# Fitting an antibody to a charged face of muconolactone Delta-isomerase

A surface crowded with charged side chains is an awkward place to bind, because every charge taken out of water needs a partner in return. The site on muconolactone Delta-isomerase from Actinomycetes posed this problem: a largely helical patch rich in arginine, interspersed with carboxylates and offering little nonpolar surface.

The target sequence was: MEFLVRTENRLPADTPGQTRDQLRKAERERAMELRADGVLKRLWRVPGRNATIGLYEAEDPAALHDALTSLPMWPWMDVTVEPLATHPQER

The starting antibody Fv was: VH: QVQLVQSGAEVKKPGSSVKVSCKASGYTFTDDYIHWVRQAPGQGLEWMGEIDPSDGYADYNQRFKGRVTITADESTSTAYMELSSLRSEDTAVYYCARTYFEGPPYLDIWGQGTLVTVSS VL: DIVMTQTPLSLSVTPGQPASISCRSSQSLVTTSGKSFLHWYLQKPGQSPQLLIYEVSKRASGVPDRFSGSGSGTDFTLKISRVEAEDVGVYYCMQIRKLPLTFGQGTKLEIK

Modelled complex:
């Protein structure tokens, strides 16, 4: 199944810079793993917002949830998920 | 047709700075990270850092300890690497390279390299 | 930092003969899916590095099938079944599992 996932980052503005850098580095490393596994297919930034849209592929919603909660930034993420179905014109 | 084209060779004195440019073409500049890698004469490859051109956030190899600054100019599709407080051991060829992200990450396209010579 | 150690550092090979290059990482390069972020690059004389093998064993576009990669975890091998004159240069393994990106020392391949 494919899912369109919108993520808004809620990391507090007063987070120490060293902590923010470590979290960003860890997030990048985990996202690279998800890309290599075919779970994270594409990312877009949303102009004008601290938000990201991702195209994910997971077996079911529980597998998607496991992928999202494995991201180091998960505790500070506001997430919206839209499950996608294959359109007949794409078959 | 994807290309990274770097600025020309430079000769610098110790204690000065150098800024090398890397112009991208043939793809959407903000889609992929740009890395900087150097190679001293007769030596191996050393990673200096990377930048996400979409937000300008850079990560650096700690070995350069604040001497390196990596920036990106989205309007010209150009990344820059500036190395300050130059020493003779900074004499090297400096490469830019992009990370391919349609699957496992790797550096797929490299610039032609920029020779920087530091001599008194 | 993940240290990448290549052996040998130099090879001199008669054309048509096989060659083998070893790369060892100080930490596992394995992801949760069992894949390893280990890549091989060739730098021909006077050129920039170019991708040869990605993800341990996958050949980059245009790379002949005489090149093969294998290994897992911390131990990886690049093999050339029959060395040709255009194969001369320096071979590097590289990991992107963890920042900083790190390369092996390089293996210089020459023709006898």
């Amino acid at each position: 199944m494919e899912f369109l996932v919108r993520t808004e980052n809620r990391l507090p503005a007063d987070t120490p810079g060293q902590t923010r850098d470590q979290l960003r580095k860890a997030e990048r490393e985990r996202a690279m793993e998800l890309r290599a596994d075919g779970v994270l297919k594409r990312l877009w930034r949303v102009p004008g917002r601290n938000a990201t849209i991702g195209l994910y592929e997971a077996e079911d919603p529980a597998a998607l949830h496991d992928a999202l909660t494995s991201l180091p930034m998960w505790p500070w993420m506001d997430v919206t998920v839209e499950p996608l179905a294959t359109h007949p014109q794409e078959r | 047709q994807v290309q990274l084209v770097q600025s020309g060779a430079e000769v610098k004195k110790p204690g000065s700075s150098v800024k090398v440019s890397c112009k991208a073409s043939g793809y959407t500049f903000t889609d992929d990270y740009i890395h900087w890698v150097r190679q001293a004469p007769g030596q191996g490859l050393e990673w200096m850092g990377e930048i996400d051109p979409s937000d300008g956030y850079a990560d650096y190899n700690q070995r350069f300890k604040g001497r390196v600054t990596i920036t990106a100019d989205e309007s010209t599709s150009t990344a820059y690497m500036e190395l300050s407080s130059l020493r003779s051991e900074d004499t090297a060829v400096y490469y830019c390279a992009r990370t391919y992200f349609e699957g496992p990450p790797y550096l797929d396209i490299w610039g032609q390299g920029t020779l920087v010579t530091v001599s008194s | 930092d993940i240290v990448m150690t290549q052996t040998p550092l130099s090879l001199s090979v008669t054309p048509g003969q096989p060659a083998s290059i070893s790369c060892r990482s100080s930490q596992s390069l394995v992801t949760t899916s069992g894949k390893s972020f280990l890549h091989w690059y060739l730098q021909k004389p006077g050129q920039s590095p170019q991708l040869l093998i990605y993800e341990v064993s996958k050949r980059a576009s245009g790379v002949p099938d005489r090149f093969s990669g294998s290994g897992s975890g911390t131990d990886f091998t690049l093999k050339i079944s029959r060395v040709e004159a255009e194969d001369v240069g320096v071979y590097y393994c590289m990991q992107i599992r963890k920042l900083p990106l790190t390369f092996g020392q390089g293996t210089k391949l020459e023709i006898k």

All structures were computed, and every change in binding was a prediction rather than a measurement. Binder residues are marked HC (heavy chain) or LC (light chain), and unmarked residues belong to the target. Numbering runs sequentially along each chain.

In the starting model, HC Glu50, HC Asp52 and HC Asp55 supplied salt bridges to a cluster of target arginines, Arg24, Arg28 and Arg45. HC Phe101, HC Pro105, LC Phe37 and LC Ile96 gathered around Met32, while the light-chain loops followed the helix from Lys25 to Asp37. This design served as the first lead.

## Trial 1: HC P105L and LC L99I

HC P105L with LC L99I was expected to weaken the complex greatly, and the starting design was kept. HC Pro105 had rested on Met32. LC Leu99 had packed against Lys25 and Arg28, with backbone hydrogen bonds to Lys25 and Glu29. The variant could not be placed reliably, but losing proline's rigidity or moving leucine's branch nearer the backbone may have disturbed the fit.

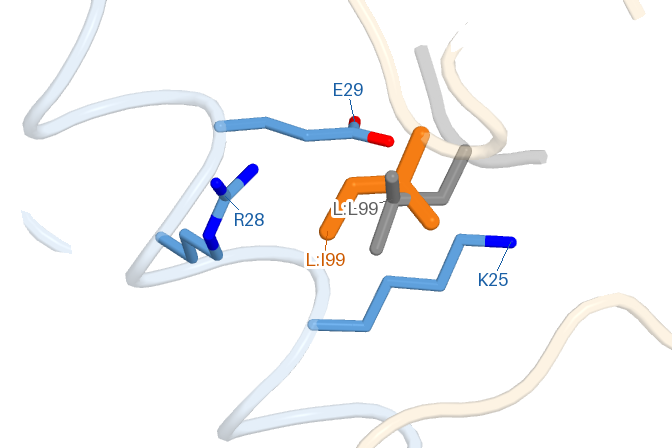
LC L99I is shown with the old side chain gray, the new one orange, and target Lys25, Arg28 and Glu29 blue. These views use one predicted model apiece and draw its polar contacts as dashes; a bond that most other predictions lack is treated as absent in the text.

## Trial 2: LC S33L and LC F37Y

Judged against the current lead, the LC S33L and LC F37Y variant had a looser predicted hold and was set aside. LC Ser33 had hydrogen-bonded to Asp37, which a leucine side chain cannot do. Tyrosine added a hydroxyl to a ring that had lain against Met32, Glu33 and Ala36. With the new geometry uncertain, either swap could have been responsible.

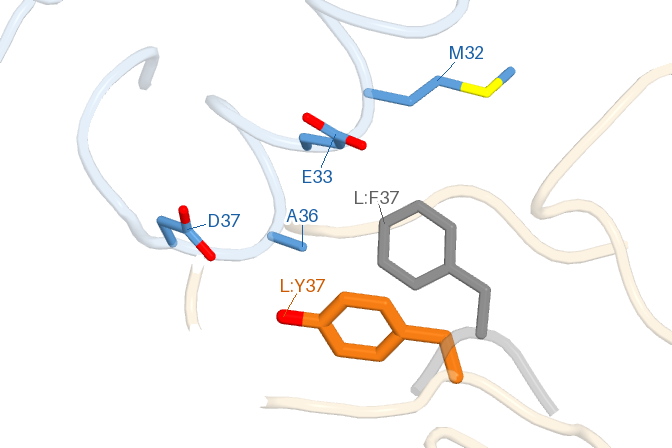
LC F37Y, laid onto the earlier pose, is shown with target Met32, Glu33, Ala36 and Asp37.

## Trial 3: LC T32P and LC L99I

LC T32P with LC L99I was predicted to reduce affinity sharply, so the lead stood. Proline removed the hydroxyl of LC Thr32, a hydrogen-bond partner of Arg30 and Asp37, and may have constrained the loop. No dependable complex emerged. LC L99I had now appeared in two large losses, though never alone.

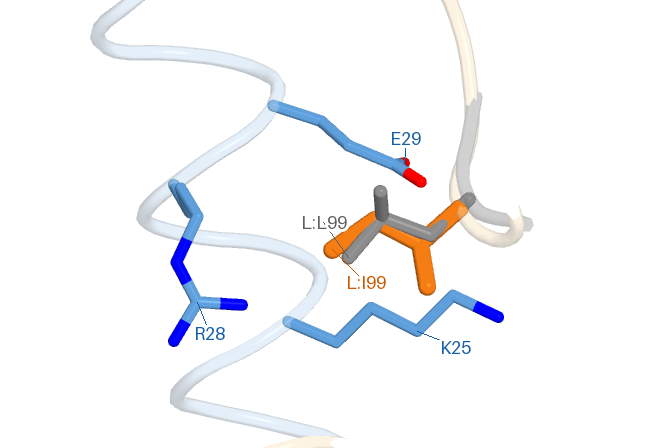
LC L99I is shown beside target Lys25, Arg28 and Glu29.

## Trial 4: HC S54Y and LC T31E

When HC S54Y and LC T31E were modeled, the complex was destabilized, and neither was kept. HC Ser54 had hydrogen-bonded to Arg45, and LC Thr31 had touched Glu33. The new contacts were unresolved, but tyrosine may have been too bulky, and glutamate may have been repelled by the target's carboxylate.

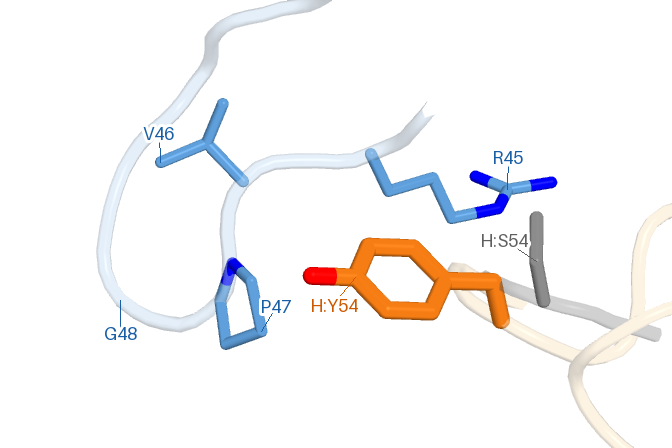
HC S54Y is shown with target Arg45, Val46, Pro47 and Gly48.

## Trial 5: LC T32E and LC S33G

LC T32E with LC S33G gave better predicted binding, and this variant became the current lead. LC Glu32 formed a salt bridge with Arg30, where threonine had offered a hydrogen bond, and made a backbone hydrogen bond to Glu33. LC Gly33 held Asp37 through its backbone. Together these changes apparently outweighed the loss of the LC Lys35 hydrogen bond to Ala36 and of LC Leu99 packing against Arg28.

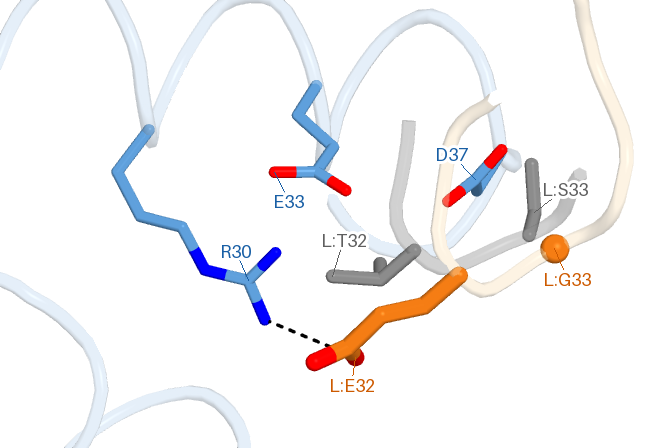
LC T32E and LC S33G are shown with target Arg30, Glu33 and Asp37.

## Trial 6: HC F101Y, LC E32S and LC K98G

Together, HC F101Y, LC E32S and LC K98G were expected to weaken the complex severely and were dropped. Serine could not maintain the salt bridge to Arg30. HC Phe101 had made a backbone hydrogen bond to Arg35, and LC Lys98 had only grazed Glu29, although glycine there may have loosened the loop. The model gave no trustworthy arrangement to separate these effects.

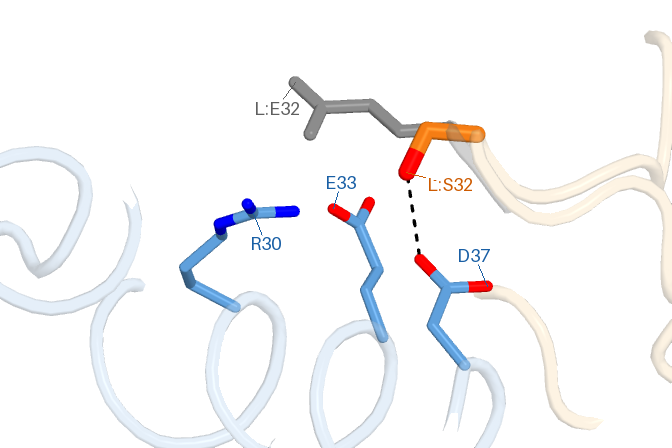
LC E32S is shown with target Arg30, Glu33 and Asp37.

## Trial 7: LC F37L, LC R97K and LC K98R

With LC F37L, LC R97K and LC K98R, the predicted hold was firmer, and all three were carried forward. LC Lys97 gave up the salt bridge to Glu33, while LC Arg98 packed against Glu29 and paired with its charge. The smaller LC Leu37 kept Ala36 but no longer reached Met32 or Glu33.

Elsewhere, HC Asp55 gained packing against Arg45, HC Phe101 met Arg42, and LC Lys35 recovered its bond to the Ala36 backbone. The gain may have come from the new ion pair, this wider settling, or both.

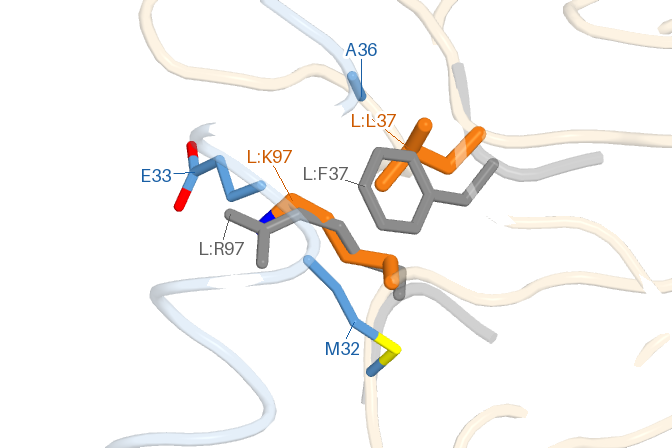
LC F37L and LC R97K are shown with target Met32, Glu33 and Ala36.

## Trial 8: HC D55I and LC T31I

HC D55I with LC T31I was predicted to reduce affinity greatly, leaving the lead in place. HC Asp55 had bridged Arg24 and Arg45, and LC Thr31 by now hydrogen-bonded to Asp37. Isoleucine could supply neither interaction, a plausible cost, although the variant's placement was too uncertain to confirm it.

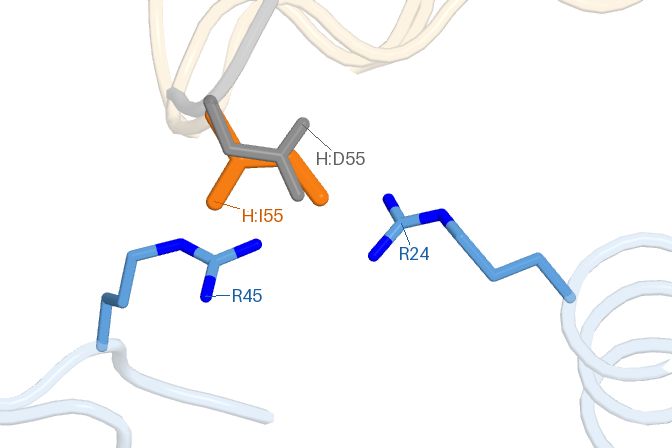
HC D55I, laid onto the earlier pose, is shown with target Arg24 and Arg45.

## Trial 9: HC D59E, LC T31N and LC L99V

When HC D59E, LC T31N and LC L99V were modeled, the complex was strongly destabilized, and the swaps were discarded. HC Asp59 had lain against Lys25, LC Thr31 against Glu33 and Asp37, and LC Leu99 across Lys25, Arg28 and Met32. No clear binding mode remained. Each swap kept its chemical class, suggesting that length or shape mattered at one or more of these positions.

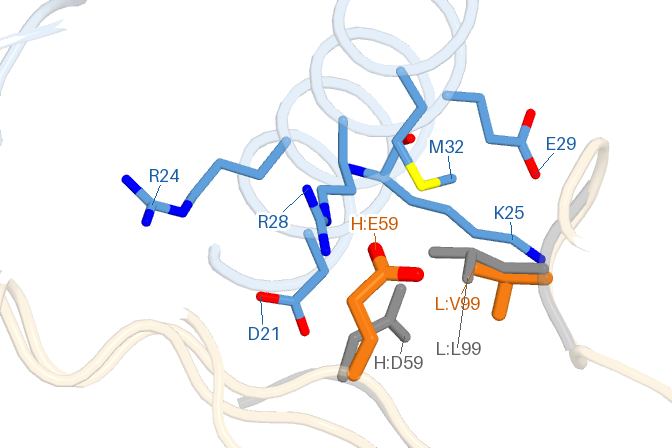
LC L99V and HC D59E, laid onto the earlier pose, are shown with target Asp21, Arg24, Lys25, Arg28, Glu29 and Met32.

## Trial 10: LC E32T and LC K97R

LC E32T with LC K97R gave predicted binding about equivalent to that of the current lead, which was retained. Both swaps restored starting residues. The salt bridge to Arg30 became a hydrogen bond again, while LC Arg97 regained its salt bridge to Glu33. One ion pair may have compensated for the other, or neither may have mattered much.

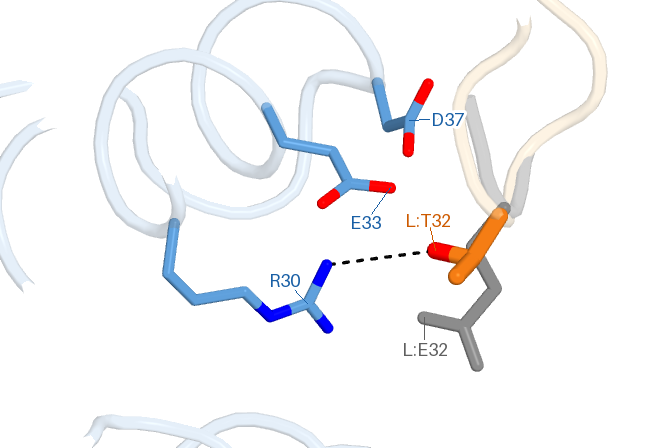
LC E32T is shown with target Arg30, Glu33 and Asp37.

## Trial 11: LC L37Y and LC I96F

LC L37Y with LC I96F was expected to weaken the complex greatly and was not adopted. LC Leu37 had touched Ala36, and LC Ile96 had touched Met32. Two aromatic rings may have overcrowded this small nonpolar patch, though the new contacts could not be assigned.

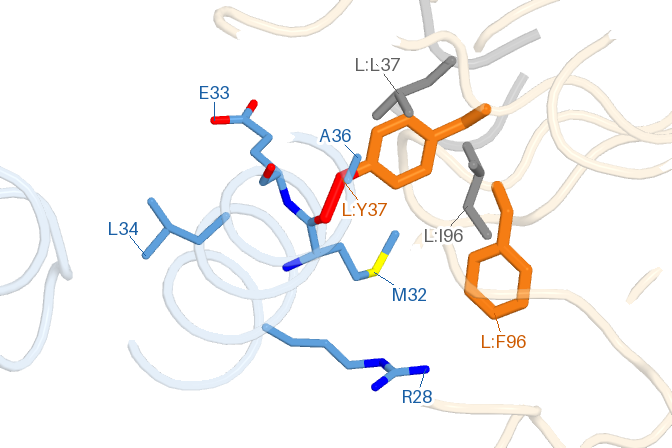
LC L37Y and LC I96F are shown with target Arg28, Met32, Glu33, Leu34 and Ala36.

## Trial 12: HC D55T and LC R98G

The HC D55T and LC R98G variant had a far looser predicted hold than the current lead and was set aside. HC Thr55 still touched Arg45, but the salt bridges to it and to Arg24 were gone. LC Gly98 lost the pairing with Glu29. HC Tyr57 also left Asp21, and HC Phe101 left Arg42. Removing ion pairs from both chains at once probably contributed.

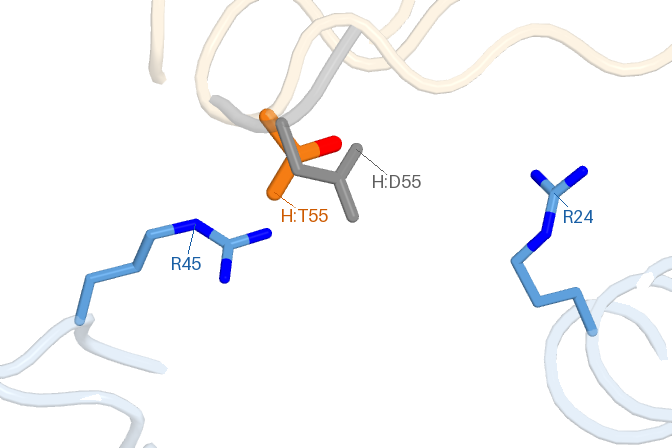
HC D55T is shown with target Arg24 and Arg45.

## Trial 13: HC D55Y and LC I96G

HC D55Y with LC I96G was predicted to roughly preserve affinity, and the lead was unchanged. HC Tyr55 packed against Arg45 without the former salt bridges, and LC Gly96 scarcely reached Met32. HC Ser54 lost Arg45, and HC Tyr57 lost its hydrogen bond to Asp21. These losses did not explain the even result. An aromatic ring against arginine may have compensated in a way that isoleucine and threonine could not.

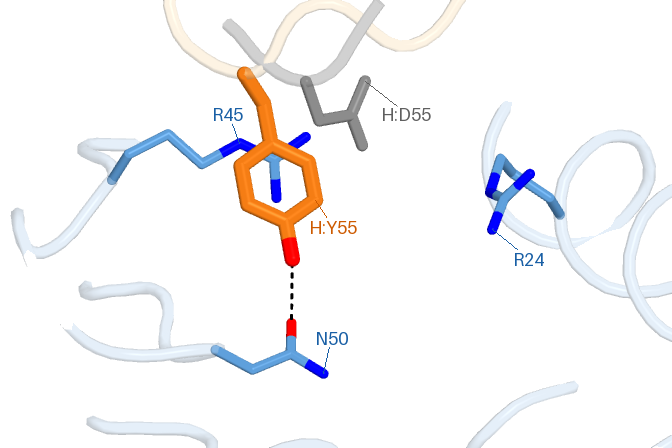
HC D55Y is shown with target Arg24, Arg45 and Asn50.

## Trial 14: HC Y33R and HC F101Q

When HC Y33R and HC F101Q were modeled, the complex was about as stable as before, and neither was adopted. HC Arg33 still packed against Arg28, despite their like charges. HC Gln101 kept the backbone bond to Arg35 and added a hydrogen bond to the Leu43 backbone. This may have offset the repulsion and the loss of LC Ile96 packing against Met32.

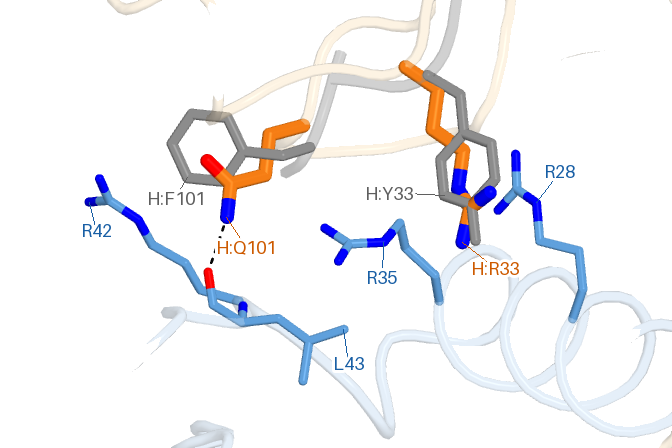
HC F101Q and HC Y33R are shown with target Arg28, Arg35, Arg42 and Leu43.

## Trial 15: HC E102R and HC Y106R

HC E102R with HC Y106R gave better predicted binding, and this variant became the current lead. The contacts did not account for the gain. HC Glu102 had formed a salt bridge with Arg42, whereas arginine put a like charge beside it, and HC Phe101 lost its packing there too. HC position 106 made no consistent target contact before or after. A change in loop shape was possible but unproven.

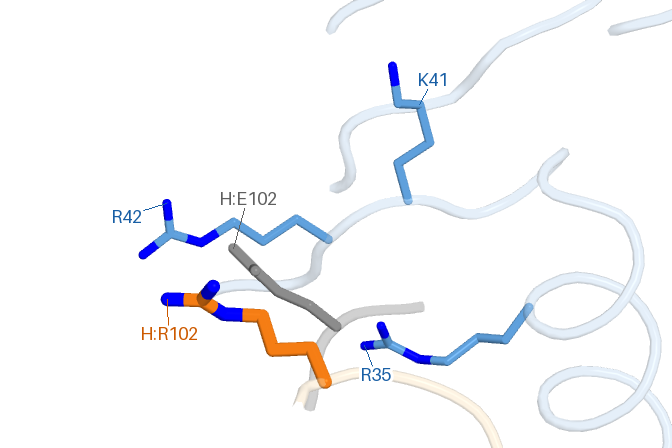
HC E102R is shown with target Arg35, Lys41 and Arg42.

## Trial 16: HC T99L, HC F101L and LC S36N

HC T99L, HC F101L and LC S36N were expected to leave binding essentially unchanged, so the lead stood. None of the replaced residues had a persistent target contact in that lead. HC Leu101 gained packing and a backbone hydrogen bond with Arg35, HC Leu99 brushed Arg28, and LC Asn36 remained unengaged. The added contacts brought no evident net benefit.

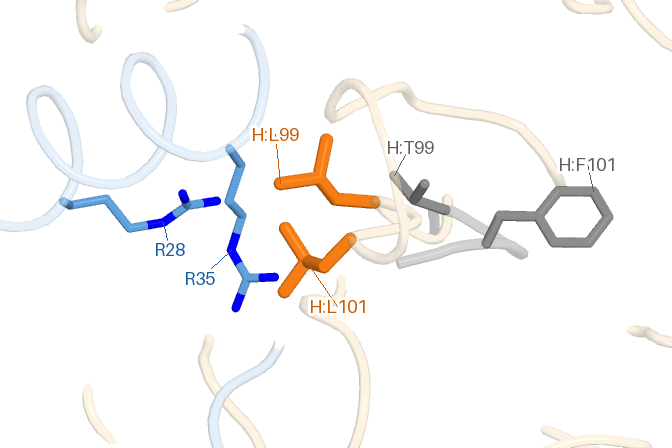
HC F101L and HC T99L are shown with target Arg28 and Arg35, with the old binder laid onto the new pose.

## Trial 17: LC G33F and LC L37Y

LC G33F with LC L37Y was predicted to reduce affinity sharply and was discarded. LC Gly33 had bonded to Asp37 through its backbone, and LC Leu37 had rested on Ala36. The variant found no convincing position, perhaps because the rings prevented a close approach to the helix. Tyrosine at LC position 37 had accompanied a loss all three times, always with another swap.

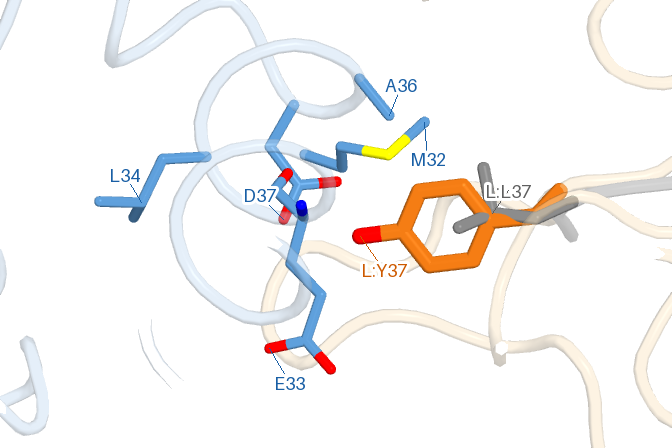
LC L37Y is shown with target Met32, Glu33, Leu34, Ala36 and Asp37.

## The resulting design

The best design came from trial 15 and carried HC E102R, HC Y106R, LC T32E, LC S33G, LC F37L, LC R97K and LC K98R. Its interface was modeled with confidence, and its predicted binding was far better than the start's.

Its sequence was: VH: QVQLVQSGAEVKKPGSSVKVSCKASGYTFTDDYIHWVRQAPGQGLEWMGEIDPSDGYADYNQRFKGRVTITADESTSTAYMELSSLRSEDTAVYYCARTYFRGPPRLDIWGQGTLVTVSS VL: DIVMTQTPLSLSVTPGQPASISCRSSQSLVTEGGKSLLHWYLQKPGQSPQLLIYEVSKRASGVPDRFSGSGSGTDFTLKISRVEAEDVGVYYCMQIKRLPLTFGQGTKLEIK

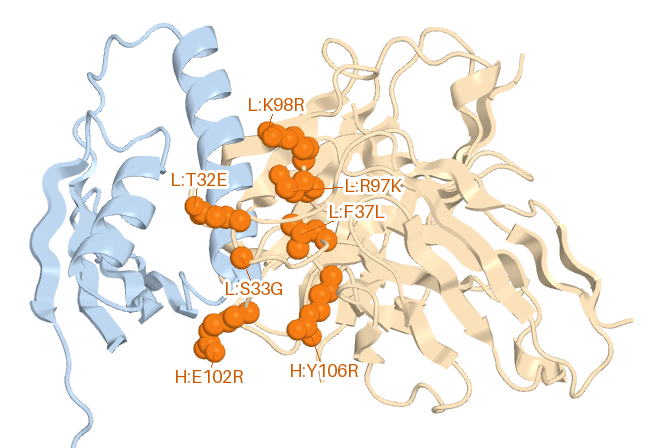
The whole final complex is shown with the target pale blue, the binder pale orange, and side chains that differ from the start as orange spheres.

## What the predictions favored

Because swaps always came in groups, the preferences at single positions remained inferences. On the heavy chain, the favored design met Arg24, Arg28 and Arg45 with the carboxylates of HC Glu50, HC Asp52 and HC Asp55, supported by HC Tyr33, HC Ser54 and HC Tyr57. Nonpolar HC Pro104, HC Pro105, LC Leu37 and LC Leu99 covered Met32 and Ala36.

On the light chain, the predictions favored arginine at position 98 for target Glu29, and threonine at 31 and glycine at 33 for target Asp37. LC Glu32 suited Arg30, although threonine served about as well alongside LC Arg97.

The predictions argued against bulk at LC 33, tyrosine at LC 37, glycine at LC 98, and replacement of LC Thr31. They also disfavored beta-branched residues at LC 99 and HC 55, though the latter tolerated tyrosine. Charge matching was an incomplete guide, as HC Arg102 beside Arg42 showed. Overall, they favored a binder that paired with the target's charges across both chains and kept bulky rings away from Ala36 and Asp37.